# Interface mutations in a minibinder designed against ComE

The target was the response regulator of the competence regulon ComE, from Streptococcus sp. DD10.

Target sequence: MDICILENSSFHSNCLEVSLKKIIDKHQLNNIQIQKYTNSKEILMNIEHHKYHHIYFLDIEMNATDANLIELNHFIRKSVPLAVIVIISHHTDYMPLFFEHLLASNHYIEKDCDQSQFDRRIEKILLNCL

Starting minibinder sequence: SNAERDARIDAMLSKQDSKQLEEILEVAKDVLEQLEEKNKREGGGSEKLKEDIAYAKSFIGHAEKALVVTKAEEAQ

The two are predicted to dock like this:
Amino acid sequence: MDICILENSSFHSNCLEVSLKKIIDKHQLNNIQIQKYTNSKEILMNIEHHKYHHIYFLDIEMNATDANLIELNHFIRKSVPLAVIVIISHHTDYMPLFFEHLLASNHYIEKDCDQSQFDRRIEKILLNCL
Amino acid sequence: SNAERDARIDAMLSKQDSKQLEEILEVAKDVLEQLEEKNKREGGGSEKLKEDIAYAKSFIGHAEKALVVTKAEEAQ
């Protein structure tokens, strides 16, 4: 199982990776690889060269006019139909955007929550993918 | 407008089979749970968060109605 993290902040990217590794160790999961990216172009290039991931954690800022997130999500879904796409955001103002365009094949995690709740939601998603 | 938004939502939901609608409902209910937890943690003072909670509840209601209709059609 290959996991992709898209995150501009190295701090947040490392925090998510640590959370994932703790859950992986807790449940003794095997053959899980984590790849971290800071730029969506890297994901697009990898897919063009047939490098796919099973789970995409997309930690990017959303707004009501952000067509880039919708386009990226649709491209991943079209190219990797069975991929699990998880949107991580700290902006609840974008809920209509998520419900109208992103909900059908995605999960959402509110970033502004306590760490234990964040970890539990990630754990639920990982275990459901097995 | 709300009417235009509801029409877009219903159009999207009408294209889904019952398995897809159940998956949509599972995710939507999880999102609602997250919003309600945040509202409780913050003391209920955010009008935007209250609007988002109301929106999520409305969406779930539309999806539940779509699921009932779709299951009935599939049983025929």

All structures and outcomes below were computed predictions, and none was measured in a laboratory.

## 1. E33Y/K48P

The starting design served as the first reference, the running best against which a mutant was compared. Binder E33 in helix 2 had no stable target contact, while K48 in helix 3 lay against target D93. The mutant ranked about the same and was not kept. Y33 only grazed target R121, and P48 brushed target T92 and D93. Binder E37 lost its salt bridge to target R121, perhaps offset by new contacts from binder L49 and D52.

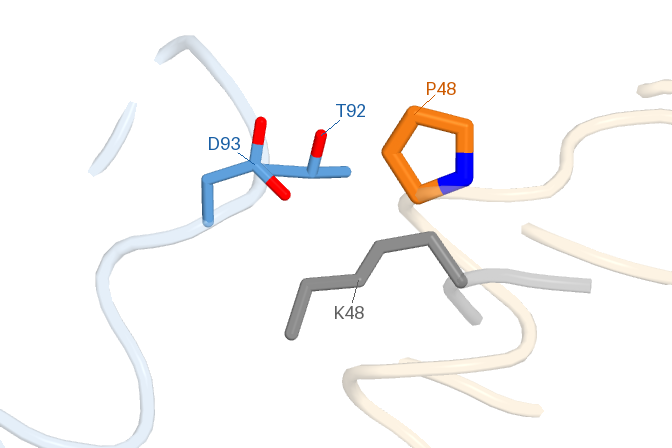
K48P near target T92 and D93, with the old side chain gray, the new one orange and target residues blue. In every panel, a dashed line is a polar contact in that particular model; some don't hold up in repeat predictions, and the text doesn't count them.

## 2. V27F/R41K

In binder helix 2, V27 touched target F98, L103 and H107, and R41 hydrogen-bonded to the backbone of target D112. The pair was expected neither to help nor to hurt, and the reference stayed. F27 additionally reached target A104, S105 and Y108, and K41 bonded to target Q117. Binder R8 and D30 lost their salt bridges, so the larger ring may have merely traded contacts.

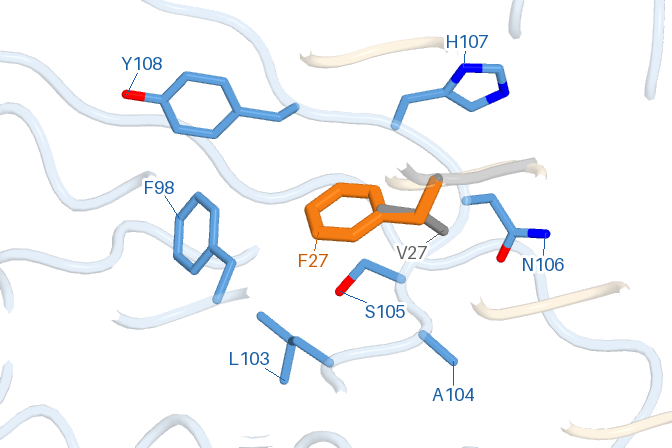
V27F beside target F98, L103, H107 and Y108, with the old binder superposed on the new pose.

## 3. R5H/Y55H

Binder R5 in helix 1 rested on target E100, and Y55 in helix 3 covered target M95, P96 and F99. This mutant ranked worse and was dropped. H5 hydrogen-bonded to target E100, but H55 made no lasting contact. The smaller, more polar ring probably suited the nonpolar patch poorly, although the mutations were not separated.

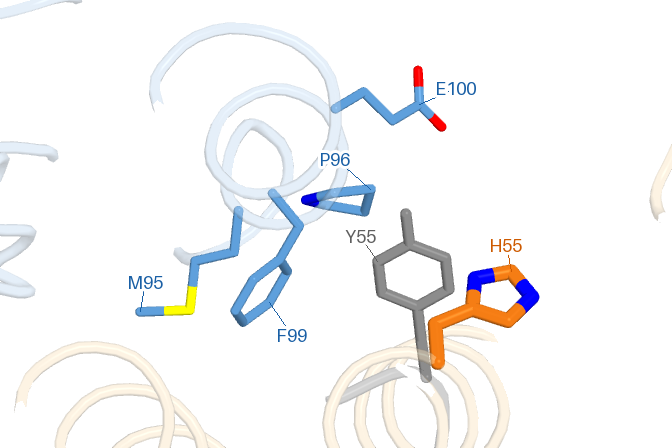
Y55H with target M95, P96, F99 and E100.

## 4. Q34F

Binder Q34 in helix 2 hydrogen-bonded to the backbone of target Y108 and E110 and leaned on target R121. Phenylalanine was expected to hurt greatly, and glutamine was retained. The mutant could not be placed reliably on the target. Phenylalanine cannot replace the amide's hydrogen bonds, which likely anchored the helix.

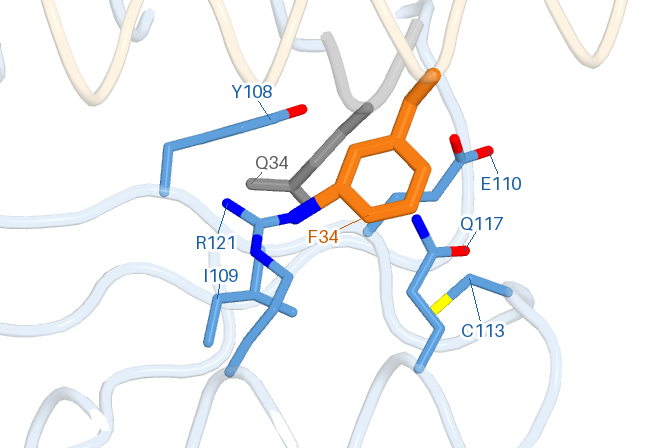
Q34F near target Y108, E110 and R121.

## 5. D30W/Y55I

Binder D30 in helix 2 formed a salt bridge with target R121, and Y55 lay over target M95, P96 and F99. The combination ranked far worse and was discarded. Its position on the target was too uncertain to assign contacts. The lost charge pair, the bulk of tryptophan or the missing ring at position 55 could each have contributed.

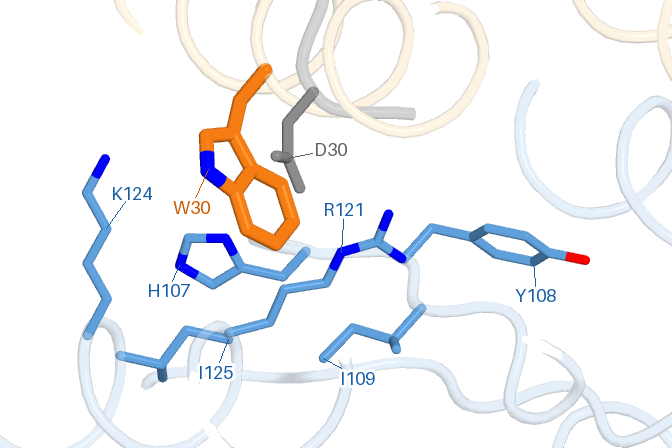
D30W near target H107, Y108, R121 and K124.

## 6. K38N

Binder K38 in helix 2 touched target T92 and formed salt bridges with target E110 and D112. Asparagine left the ranking essentially unchanged and was not adopted. N38 hydrogen-bonded to the backbone of target D112, while binder D30 lost its pairing with target R121. The lysine's charge therefore appeared replaceable by a neutral polar contact.

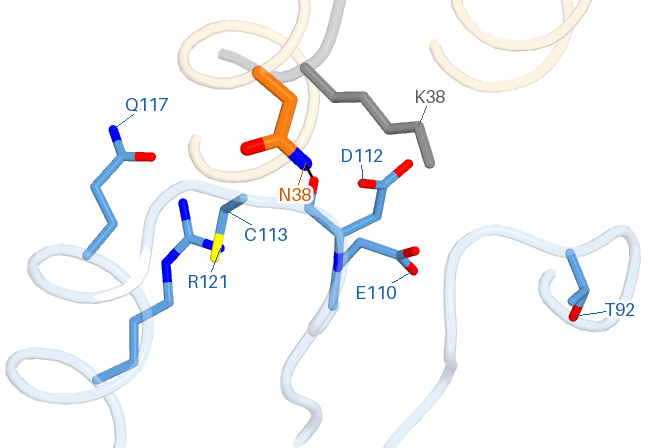
K38N with target T92, E110 and D112.

## 7. Y55A

This mutation removed only the ring of binder Y55, which contacted target M95, P96 and F99. It was expected to hurt, so tyrosine stayed. No dependable arrangement of the complex emerged. Alanine was presumably too short to cover this hydrophobic surface.

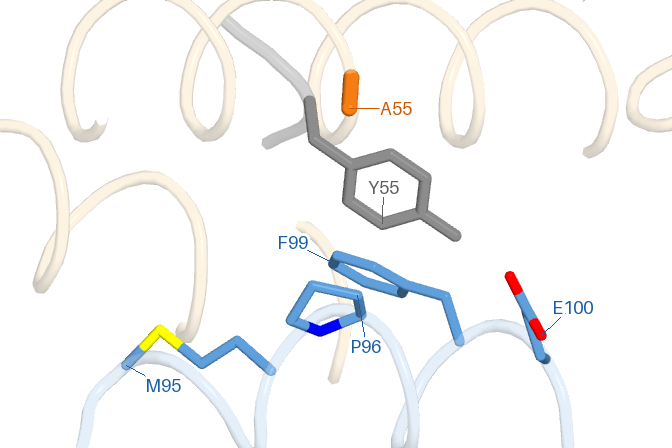
Y55A facing target M95, P96, F99 and E100.

## 8. R8N

In helix 1, binder R8 formed a salt bridge with target E100. The mutant ranked level with the reference, which was retained. N8 had no persistent partner, and binder R41 gained a salt bridge to target E110. Either the original pair contributed little or the new one compensated.

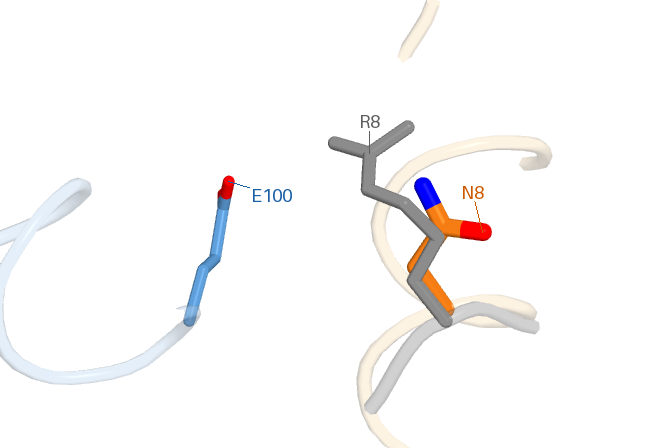
R8N near target E100.

## 9. E37Q/Y55F

Binder E37 in helix 2 paired with target R121, and Y55 sat on target M95, P96 and F99. Together the mutations were expected to make little difference, and they were not carried forward. Q37 only skimmed target Q117 and R121, while F55 kept target P96 and F99 but not M95. The tyrosine hydroxyl seemed dispensable, though opposing effects of the two mutations could have cancelled.

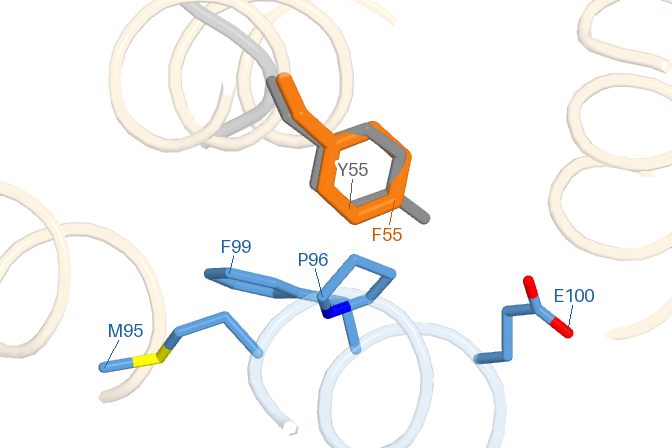
Y55F beside target M95, P96, F99 and E100.

## 10. F59M

Binder F59 in helix 3 lay against target F99 and L103. Methionine ranked about equally, leaving the reference in place. M59 touched the same residues, suggesting that a flexible hydrophobic chain could stand in for the ring.

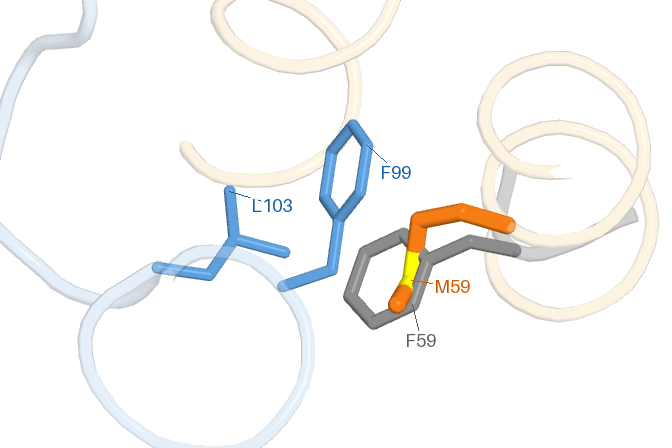
F59M with target F99 and L103.

## 11. M12R/V31A

Binder M12 in helix 1 scarcely reached target F99, and V31 in helix 2 sat against target M95, F99 and Y108. The mutant ranked better and became the reference. R12 hydrogen-bonded to the backbone of target F99 and E100 and lay along target E100 and L103. A31 still contacted target M95 and F99, and binder E33 gained a salt bridge to target R121, although binder K38, K48 and D52 lost contacts. Arginine may have added an anchor and alanine may have let helix 2 settle closer, but neither was tested alone.

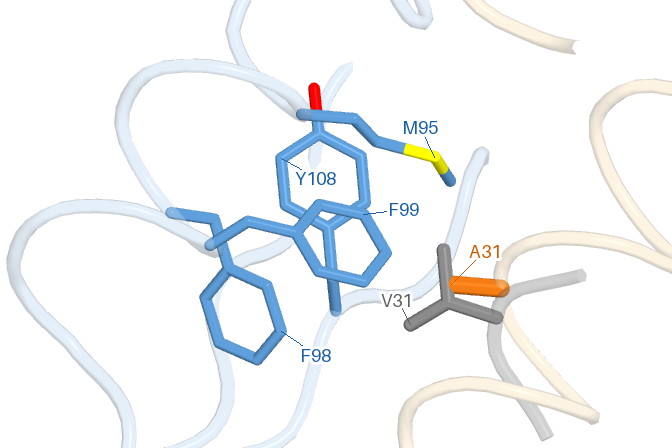
V31A among target M95, F98, F99 and Y108.

## 12. V27S/D52Q

In the new reference, binder V27 touched target F98 and H107, and D52 in helix 3 touched target P96. The pair was expected to help and was carried forward. S27 hydrogen-bonded to the backbone of target N106, and Q52 to both the backbone and side chain of target T92. Binder K38 and R41 also engaged target D112. Both new side chains appeared to satisfy nearby polar groups, with their separate shares unknown.

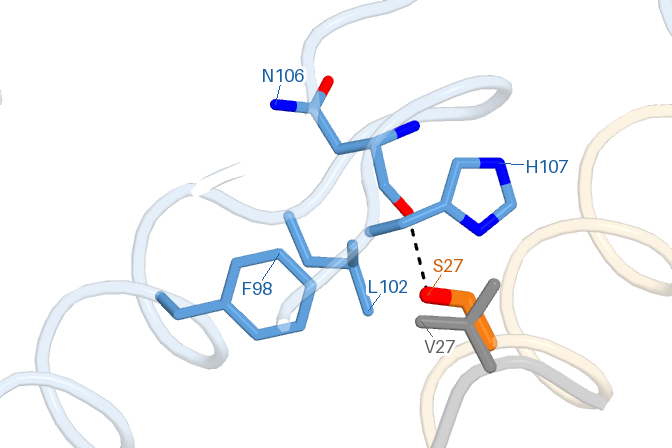
V27S near target F98, L102, N106 and H107.

## 13. E23L/E33N

In helix 2, binder E23 rested on target A104, and E33 formed a salt bridge with target R121. Replacing both ranked worse, and the glutamates were kept. L23 made only glancing contact with target S105, as did N33 with target R121, and binder Q20 left target A104. Since the starting design had lacked the E33 bridge and tolerated tyrosine there, the cost may have come from position 23 or from losing a bridge acquired later.

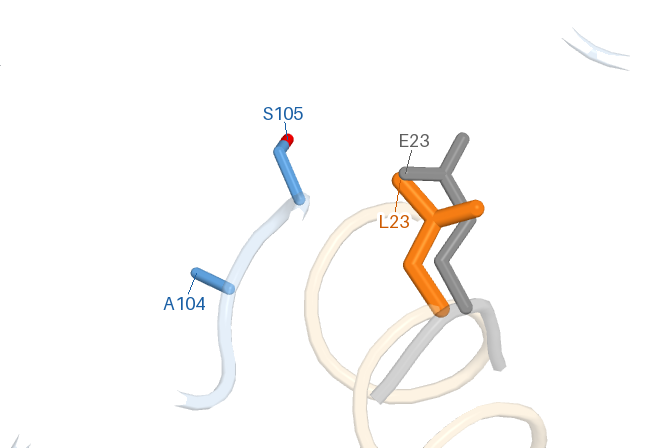
E23L beside target A104 and S105.

## 14. E23S/A28P

Binder E23 contacted target A104, and A28, within helix 2, faced target F99. These mutations were expected to hurt severely and were rejected. S23 hardly met target A104 and S105, while P28 still touched target F99. Salt bridges from binder R8 and E26 to target E100 and K124, respectively, disappeared. Proline lacks the backbone hydrogen that a helix needs and may have distorted this one, though serine could have shared the blame.

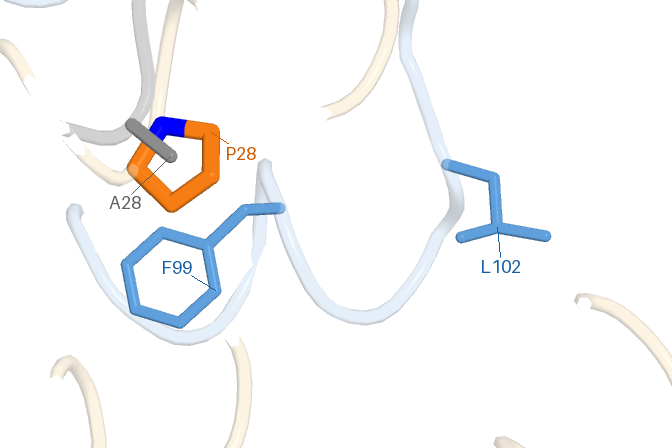
A28P next to target F99 and L102.

## 15. Q52M/A56V

In helix 3, binder Q52 hydrogen-bonded to target T92, and A56 abutted target F99. The mutant ranked below the reference and was set aside. M52 spread over target T92, D93, M95 and P96 without hydrogen bonds, and V56 remained on target F99. Broader packing may not have repaid the lost bonds, or valine may have crowded the target ring.

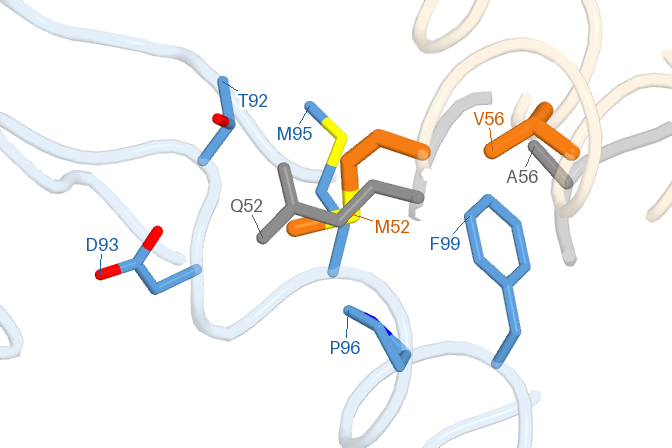
Q52M/A56V with target T92, D93, M95, P96 and F99.

## 16. A28V/L35F

Binder A28 touched target F99, and L35, also in helix 2, touched target T92 and M95. With both enlarged, the design ranked far worse and was not kept. V28 stayed on target F99, and F35 extended to target Y108. However, binder I24 lost target L102 and L103, and binder A31 lost target M95. Extra bulk at either site plausibly shifted a closely fitted helix.

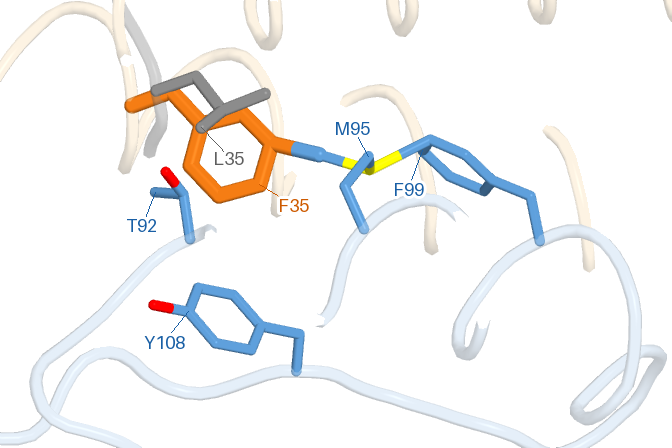
L35F among target T92, M95, F99 and Y108.

## 17. S27I/Y55H

Binder S27 hydrogen-bonded to the backbone of target N106, and Y55 lay on target P96 and F99. The pair was expected to hurt, so the reference stood. I27 touched target H107 but could not supply the hydrogen bond, and H55 contacted target P96 and E100 while losing F99. Either loss could explain the result, which echoed the earlier mutant containing Y55H.

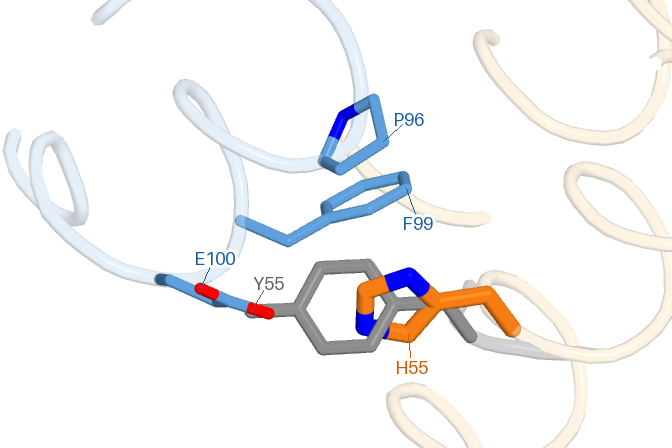
Y55H near target P96, F99 and E100.

## 18. Y55F

Binder Y55, resting on target P96 and F99, lost only its hydroxyl. The mutant ranked better and became the reference. F55 kept both partners and added target E100. Binder E23 also gained a hydrogen bond to the backbone of target S105, and binder Q52 reached target P96. The less polar ring may have seated better. In mutant 9, E37Q or the different background could have masked this benefit.

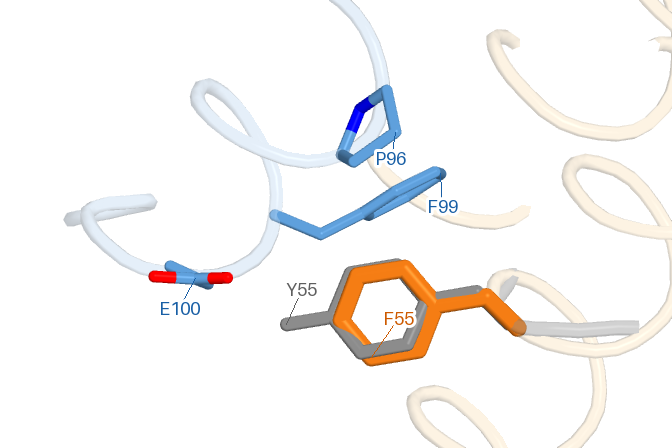
Y55F against target P96, F99 and E100.

## Final design and target preferences

Mutant 18 was the best overall, carrying M12R/V27S/V31A/D52Q/Y55F. It ranked far better than the starting design, and its interface was predicted with confidence.

Final sequence: SNAERDARIDARLSKQDSKQLEEILESAKDALEQLEEKNKREGGGSEKLKEQIAFAKSFIGHAEKALVVTKAEEAQ

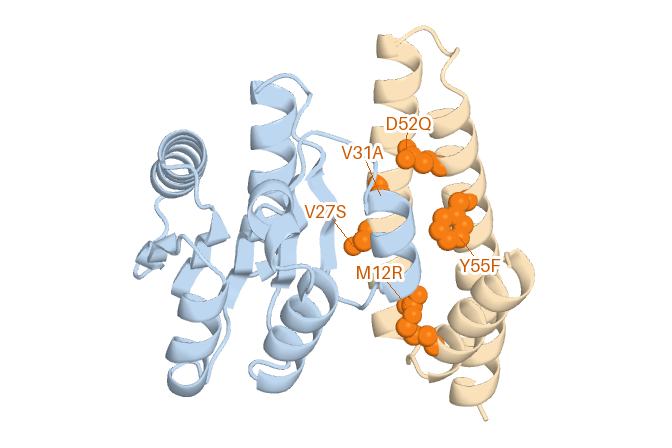
The final complex, with the target pale blue, the binder pale orange and the side chains that differ from the start as orange spheres.

The predictions favored close hydrophobic cover over target M95, P96 and F99. This came from alanines at binder positions 28, 31 and 56, leucine at 35, phenylalanine at 55 and a large nonpolar residue at 59, where methionine also served.

Around this patch, they favored side chains that hydrogen-bonded to the target backbone. Binder Q34, reaching target Y108 and E110, had the clearest support, whereas binder R12, S27 and Q52 were each introduced alongside another mutation. Acidic binder residues faced target R121 and K124, and basic ones faced target E100, E110 and D112, although the salt bridges of binder R8 and K38 were individually replaceable in the starting design.

The predictions disfavored phenylalanine at binder position 34 and alanine at 55. On the weaker evidence of paired mutations, they also argued against histidine or isoleucine at 55, proline at 28, added bulk at 28, 30, 35 or 56, and nonpolar replacements for binder E23, S27 and Q52.